The site on this target, a bacterial PadR N-terminal domain-containing transcription regulator, poses a mixed chemical problem. Its helices present aromatic and aliphatic side chains, while the neighboring strands and loop offer backbone hydrogen-bonding groups amid charged residues. A nanobody has to cover the nonpolar surface without leaving polar groups unsatisfied.

Target: MDAKSNFRRGSVELLVLHLLQEKDYYGYELSQNIKSRSNGIIDIPVGSLYPALYKLIDNGYITDYKQQAGKRLVRVYYHLEPEGKERLDLLLEDYYATNTGIQNILNYELKEGEE

Starting nanobody: QVQLVESGGGLVQAGGSLRLSCAASGRTFKYYALGWFRQAQGKEREFVATIYWRDGDTYYTNSVKGRFTISRDDATNTVYLQMNSLKPEDTAIYYCAALGGIVYYDPGDEEELLYWGQGTQVTVSS

Computed backbone of the complex, before any changes:
């Protein structure tokens, strides 16, 4: 497992809940929006995405429903629940705090006498 | 990761019956629609039937309604296709498949097909 894979794996829950604030999406749309909006940096294969979606359902953060999309196509859409919005707010708060901490470490300049 | 293994194909006379089995392994298969596609010689794969594992809802192509029944067994993680009143037109290789979030599918739509089995031959003689 390479370094890129390790760093990116913690984001799936946050990104899915964030997108579902905008509207209900089906799974492929979620995958494609994450990839396109991150300029390809974050690429979650649909085979990894669906287990994450069902964990969010089991926790009560989102629900699913079926919708006819065409004569031969039925899609499963996902909807953000109020508990999921609360979860998202917590995840965002933690993300920004963690990111600030990481940036403080990465941008630290040694002071005279600390050497 | 999902692995799908088909069995139960064979040669049968028109009007006869066969039961296909698809053993699913991997813990994530329960998040998908599982089902059957078939491909006759010289033709594109076509949808036959699916069952959405989460709620048990079933879907069928029109040409098999009333003759084929898809079902599942939670204890053995197996999907079955009971094929009755078989016709020569049902002759094909039957593939078990897993579809993400979509309950039936037209060949060439890459977003729906996640996993395939190796296929099992069904031949219906007149």
């Amino acid at each position: 497992m390479d370094a890129k894979s390790n760093f990116r794996r913690g984001s799936v829950e946050l990104l899915v809940l964030h997108l579902l604030q905008e509207k209900d999406y089906y799974g492929y749309e979620l995958s494609q929006n994450i990839k396109s909006r991150s300029n390809g940096i974050i690429d979650i294969p649909v085979g990894s995405l669906y287990p994450a979606l069902y964990k969010l359902i089991d926790n009560g953060y989102i629900t699913d429903y079926k919708q006819q999309a065409g004569k031969r196509l039925v899609r499963v859409y996902y909807h953000l629940e109020p508990e999921g919005k609360e979860r998202l707010d917590l995840l965002l708060e933690d993300y920004y705090a963690t990111n600030t901490g990481i940036q403080n470490i990465l941008n630290y300049e040694l002071k005279e006498g600390e050497e | 990761q999902v692995q799908l293994v088909e069995s139960g194909g064979g040669l049968v006379q028109a009007g006869g019956s066969l039961r296909l089995s698809c053993a699913a392994s991997g813990r994530t298969f329960k998040y998908y629609a599982l089902g059957w596609f078939r491909q006759a010689q010289g033709k594109e794969r076509e949808f036959v039937a699916t069952i959405y594992w989460r709620d048990g809802d079933t879907y069928y192509t029109n040409s098999v309604k009333g003759r084929f029944t898809i079902s599942r067994d939670d204890a053995t993680n197996t999907v079955y296709l009971q094929m009755n009143s078989l016709k020569p037109e049902d002759t094909a290789i039957y593939y078990c498949a897993a579809l993400g979030g979509i309950v039936y599918y037209d060949p060439g739509d890459e977003e729906e097909l996640l996993y395939w089995g190796q296929g099992t031959q069904v031949t219906v003689s007149s």

Numbering is sequential along each chain, not by an antibody scheme. All structures and outcomes here come from computed models of the interface, and none is measured.

At the start, the binder's CDR1 tyrosines lie against the target's helical Tyr50, Pro51 and Tyr54. CDR2 forms salt bridges with target Asp64 and Lys66, and the CDR3 backbone pairs with target Val74 and Val76. Each candidate is made from the best design so far, the incumbent, and compared with it.

## Candidate 1

G101A/L114F leaves the calculation indifferent. In CDR3, binder Gly101 makes a backbone hydrogen bond to target Val76, whereas Ala101 only grazes that region. Binder Phe114 keeps the leucine's contact with target Val46 and adds Tyr50. The added packing may offset the lost bond, and neither substitution is kept.

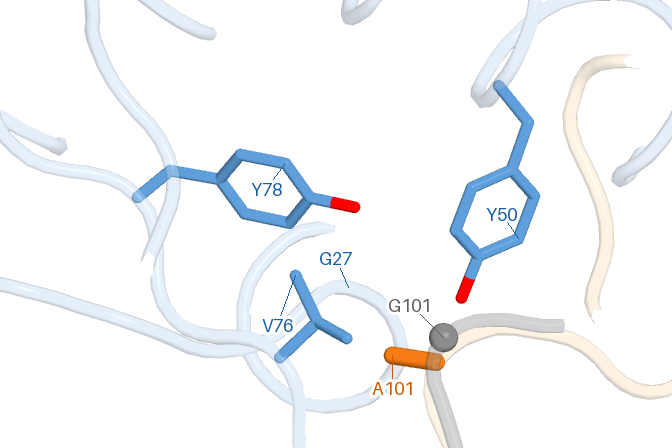
G101A beside target Gly27, Tyr50, Val76 and Tyr78, with the old side chain gray, the new one orange and target residues blue. In every panel, a dashed line is a polar contact in that particular model; the discussion ignores those that don't recur across predictions.

## Candidate 2

Y31M/R54I underperforms in silico. Binder Met31 trades target Pro51 for a wider nonpolar patch that includes Leu53, Ile57 and Tyr78. In CDR2, however, Ile54 loses the arginine's salt bridge to target Asp64 and its contact with target Tyr54. Broader hydrophobic coverage apparently fails to repay those losses.

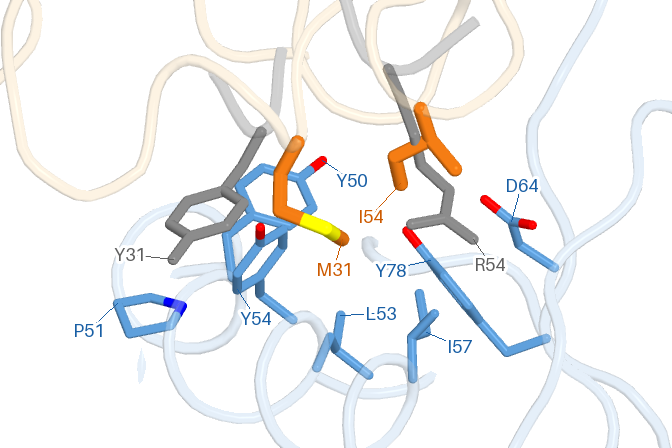
Y31M/R54I with target Tyr50, Pro51, Tyr54, Ile57 and Asp64.

## Candidate 3

Y31K/Y59I/G101Y is far less likely to bind, by the model. No reliable pose emerges, so contacts cannot explain the drop. A charge replaces the binder ring that covers target Pro51 and Tyr54, and bulk arrives beside target Val76. Either could contribute, as could the change at peripheral binder position 59.

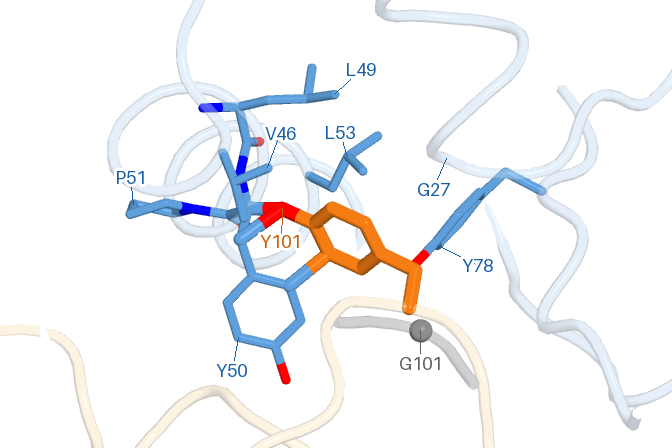
G101Y among target Gly27, Val46, Leu49, Tyr50 and Tyr78.

## Candidate 4

The calculation disfavors D57Y/I102L and cannot place it with confidence. The substitutions remove binder Asp57's charge pairing with target Lys66 and reshape the side chain resting on target Leu73 and Arg75. Their effects cannot be separated.

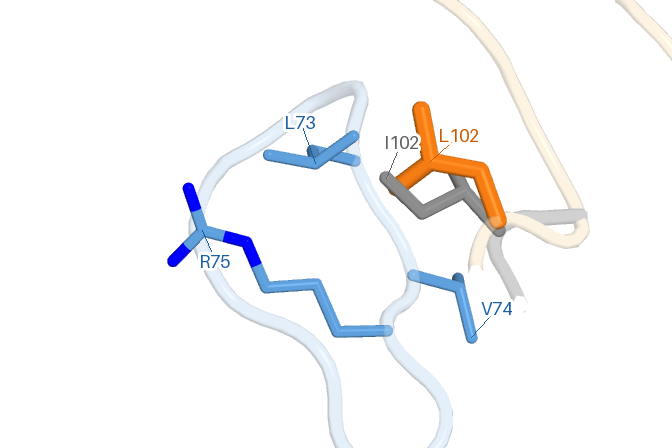
I102L beside target Leu73, Val74 and Arg75.

## Candidate 5

Y31S/G101F/L114I performs about as well as the incumbent in silico. Binder Phe101 keeps the backbone bond to target Val76 and nestles among Tyr28, Val46, Leu49, Tyr50 and Tyr78, so a ring can fit here. Meanwhile, binder Ser31 gives up target Pro51 and Tyr54 for Tyr50, and binder Ile114 has no steady partner. Gains and losses seem to cancel, and the starting design stays.

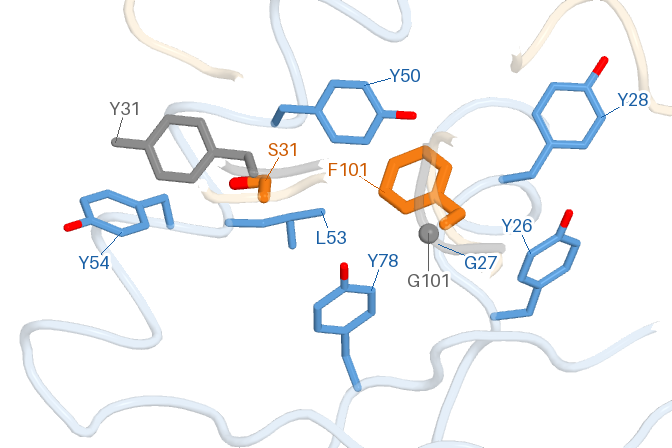
G101F and Y31S with target Tyr26, Tyr28, Tyr50, Tyr54 and Tyr78.

## Candidate 6

Y31R/I102W/E111I is strongly disfavored by the calculation. The binder's contacts with target Pro51, Leu73 and Tyr28 are all altered at once, and no dependable pose results. As in candidate 3, a cation faces the nonpolar helix surface, a plausible but unisolated cause.

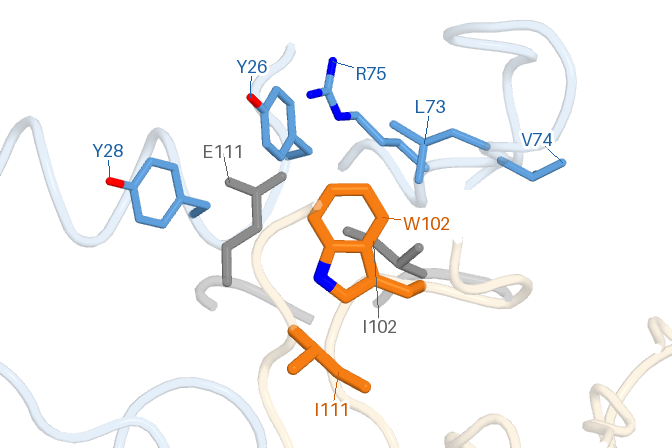
I102W and E111I near target Tyr26, Tyr28, Leu73 and Arg75.

## Candidate 7

Y104F/Y105P outperforms the incumbent in silico. Binder Phe104 still lies against target Arg72 and Val74, losing Leu73 but gaining a backbone hydrogen bond to Val74. Binder Pro105, like the tyrosine it replaces, makes little contact, yet neighboring Asp106 now hydrogen-bonds to the backbone of target Arg72 and Leu73. Proline may hold CDR3 in a shape suited to this edge, though it is not tested alone. Both substitutions carry forward.

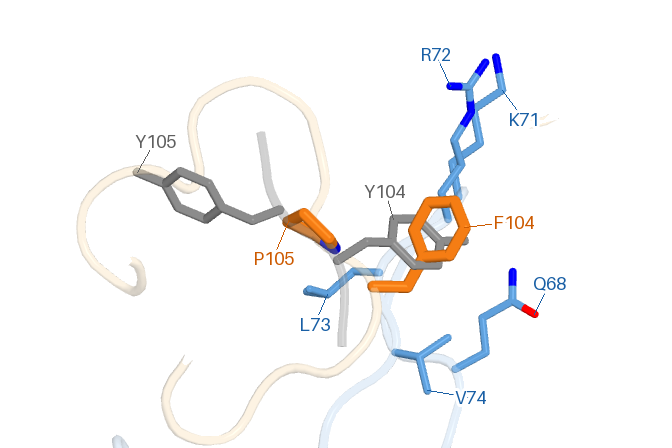
Y104F/Y105P along target Lys71, Arg72, Leu73 and Val74.

## Candidate 8

D109S/L114Q/Y115F is more likely to bind, by the model, and becomes the incumbent. In CDR3, Ser109 only brushes target Leu73, as the aspartate does, and Phe115 remains without a steady partner. Binder Gln114 loosens the leucine's contact with target Val46. The contacts do not explain this gain.

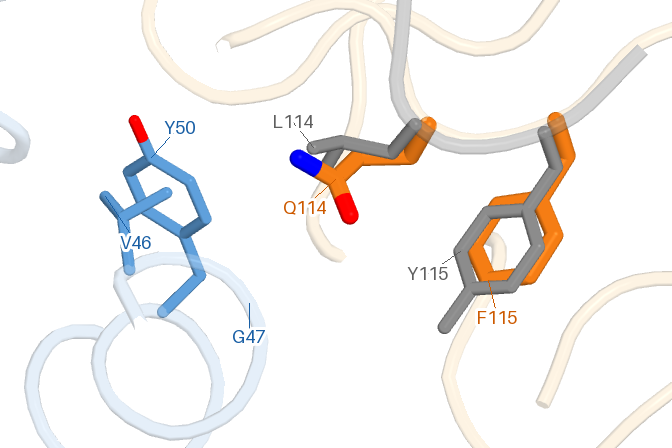
L114Q and Y115F near target Val46, Gly47 and Tyr50.

## Candidate 9

The calculation favors G100P/F104Y/Q114Y. Binder Gly100 offers target Tyr50 a backbone hydrogen bond, while Pro100 sets its ring against Val46 and Tyr50, plausibly covering nonpolar surface and stiffening CDR3. Binder Tyr104 matches the phenylalanine's contacts, and Tyr114 makes no steady one. Binder Glu110 and Leu113 take over target Arg75 and Tyr28, respectively, from binder Glu112. All three substitutions carry forward, with the credit undivided.

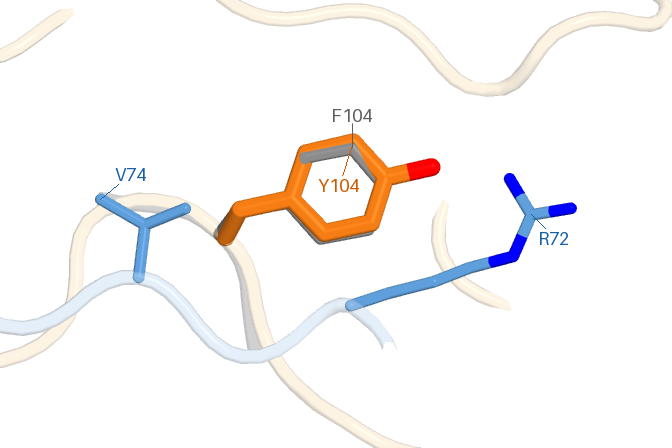
F104Y against target Arg72 and Val74.

## Candidate 10

Y31H/R54F underperforms badly in silico and yields no trustworthy pose. In the incumbent, binder Tyr31 spans target Tyr50, Pro51 and Tyr54, while binder Arg54 pairs with target Asp64. Histidine is smaller and more polar than tyrosine, and phenylalanine cannot form a salt bridge, so both contacts may suffer.

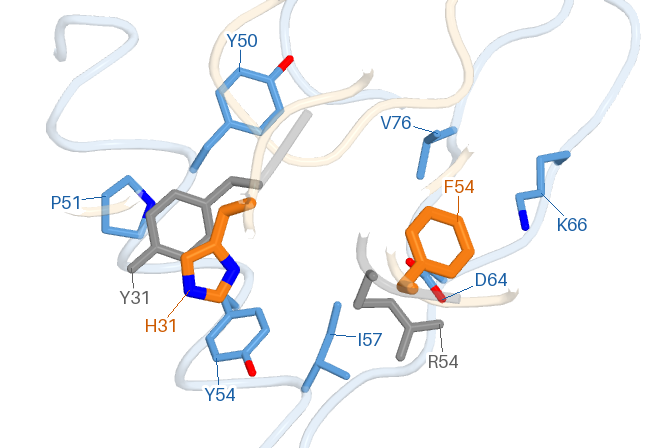
Y31H/R54F laid onto the incumbent's pose, with target Tyr50, Pro51, Tyr54 and Asp64.

## Candidate 11

By the model, D57Q/Y59F/L113F is less likely to bind. Binder Gln57 reduces the salt bridge with target Lys66 to a hydrogen bond. Binder Phe59 gains target Val74, and binder Phe113 adds target Val46, but CDR1 shifts away from target Tyr50 and Pro51. The weaker charge pairing and this shift may outweigh the new packing.

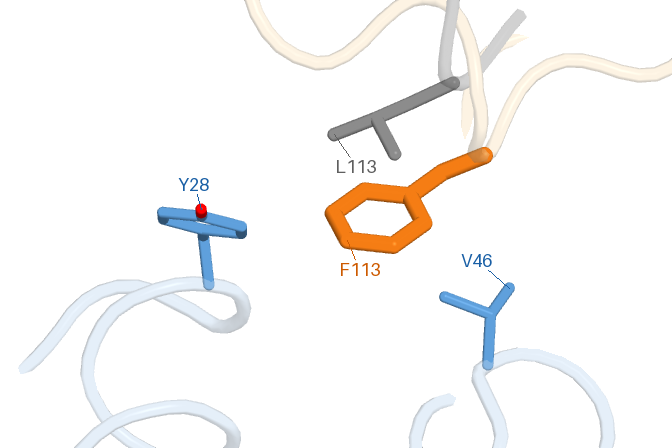
L113F beside target Tyr28 and Val46.

## Candidate 12

P100R/G101P is heavily disfavored by the calculation, and its placement is unresolved. Binder Arg100 brings a charge to the position facing target Val46 and Tyr50. Proline at binder 101 has no backbone NH and restricts the chain, which could disrupt pairing with target Val76.

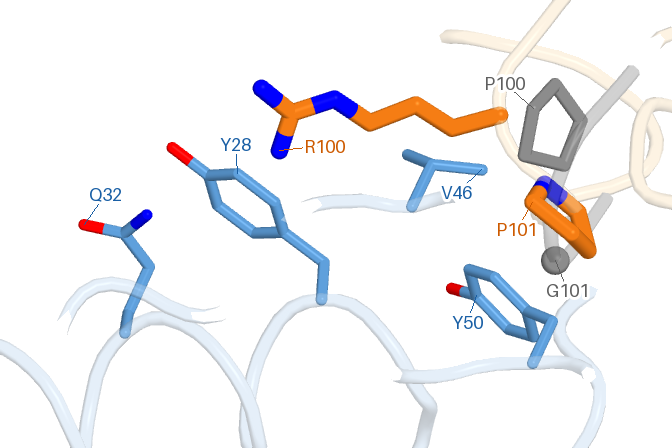
P100R/G101P near target Tyr28, Gln32, Val46 and Tyr50.

## Candidate 13

T28N/P100R/Y104E falls far behind the incumbent in silico. Binder Glu104 gains a salt bridge to target Arg72, but the tyrosine ring is gone, as is binder Asp106's bond to that arginine's backbone. Binder Arg100 still touches target Val46 and Tyr50, while binder Asn28 moves from target Pro51 to Tyr54. Charges may suit these packing positions poorly, even when one finds a partner.

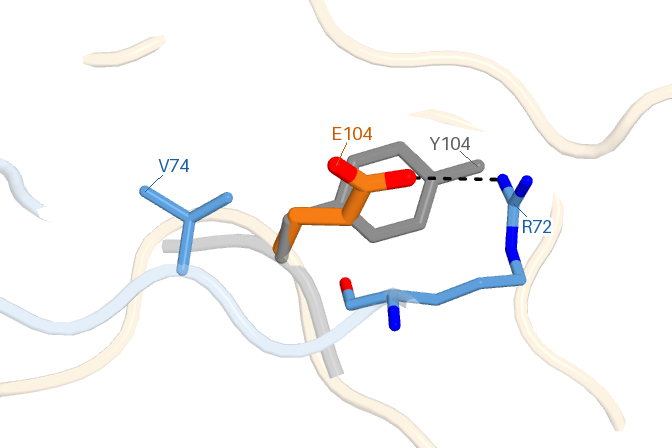
Y104E beside target Arg72 and Val74.

## Candidate 14

Y31F/I102N/Y104T is much less likely to bind, by the model. Binder Phe31 preserves the tyrosine's helix contacts, which points suspicion at CDR3. There, Asn102 barely reaches target Leu73, and Thr104 hydrogen-bonds to the backbone of target Arg72 and Val74 without the ring's packing. Binder Asp106 also loses its bonds to the target backbone. Small polar side chains seem to be poor cover for this surface.

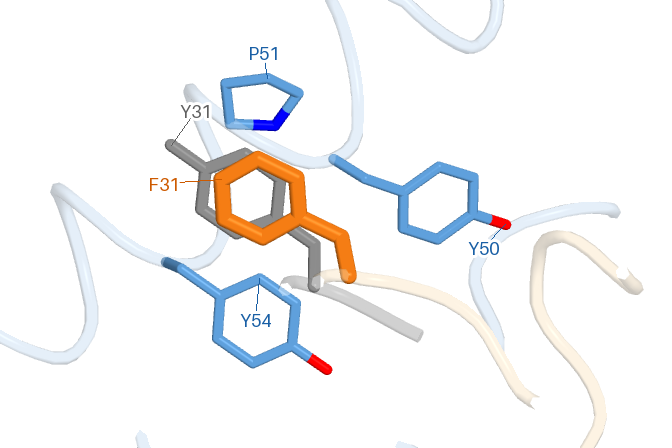
Y31F against target Tyr50, Pro51 and Tyr54.

## Candidate 15

The calculation strongly disfavors Y52N/P100E. Binder Tyr52 hydrogen-bonds to target Asp64 and rests on Lys66 and Val76, but the shorter Asn52 hardly reaches that strand surface. Binder Glu100 gains a hydrogen bond to target Tyr50 and loses Val46. Binder Asp106 again releases the target backbone, suggesting that the disturbance spreads beyond the substituted sites.

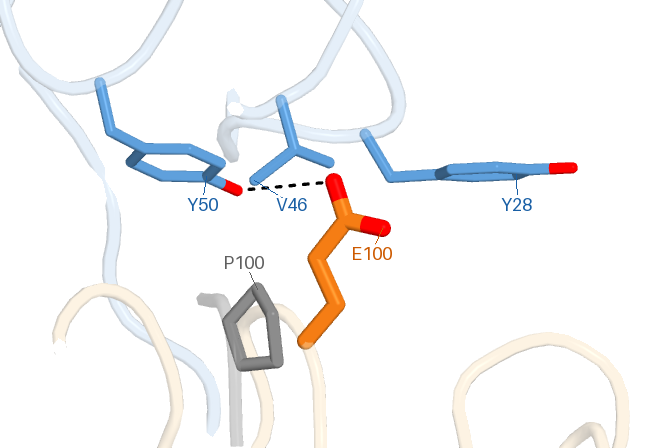
P100E near target Tyr28, Val46 and Tyr50.

## The final design

Candidate 9 is the best overall. It differs from the start by G100P/Y105P/D109S/L114Y/Y115F, all in CDR3, with position 104 back to tyrosine. Its interface is confidently modelled, and the calculation favors it over the start by a large margin.

Final nanobody: QVQLVESGGGLVQAGGSLRLSCAASGRTFKYYALGWFRQAQGKEREFVATIYWRDGDTYYTNSVKGRFTISRDDATNTVYLQMNSLKPEDTAIYYCAALPGIVYPDPGSEEELYFWGQGTQVTVSS

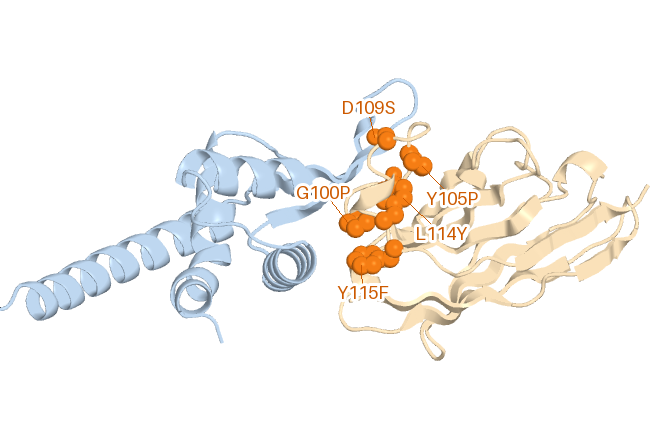
The final complex, with the target pale blue, the binder pale orange and side chains that differ from the start as orange spheres.

## What this target wants

On the helices, the predictions favor nonpolar cover from binder Tyr31, Tyr32 and Pro100 over target Val46, Tyr50, Pro51 and Tyr54, with binder Leu113 on target Tyr28. In CDR2 they favor complementary charges: Arg54 for target Asp64, and Asp55 and Asp57 for target Lys66, with binder Tyr52 reaching both partners.

Along the target's strand edge and loop, they favor backbone pairing from binder 101, 103 and 104, supported by hydrophobic Ile102, an aromatic ring at 104 and the Pro105–Asp106 segment. Binder Glu110 pairs with target Arg75. Binder 114 tolerates varied side chains, and 101 can accommodate phenylalanine, though without a net gain in the combination tried.

The predictions disfavor designs with cations at binder 31, charges at 100, proline at 101, small polar residues at 52, 102 or 104, or lost CDR2 salt bridges. Every candidate combines substitutions, so these preferences remain inferences about individual positions.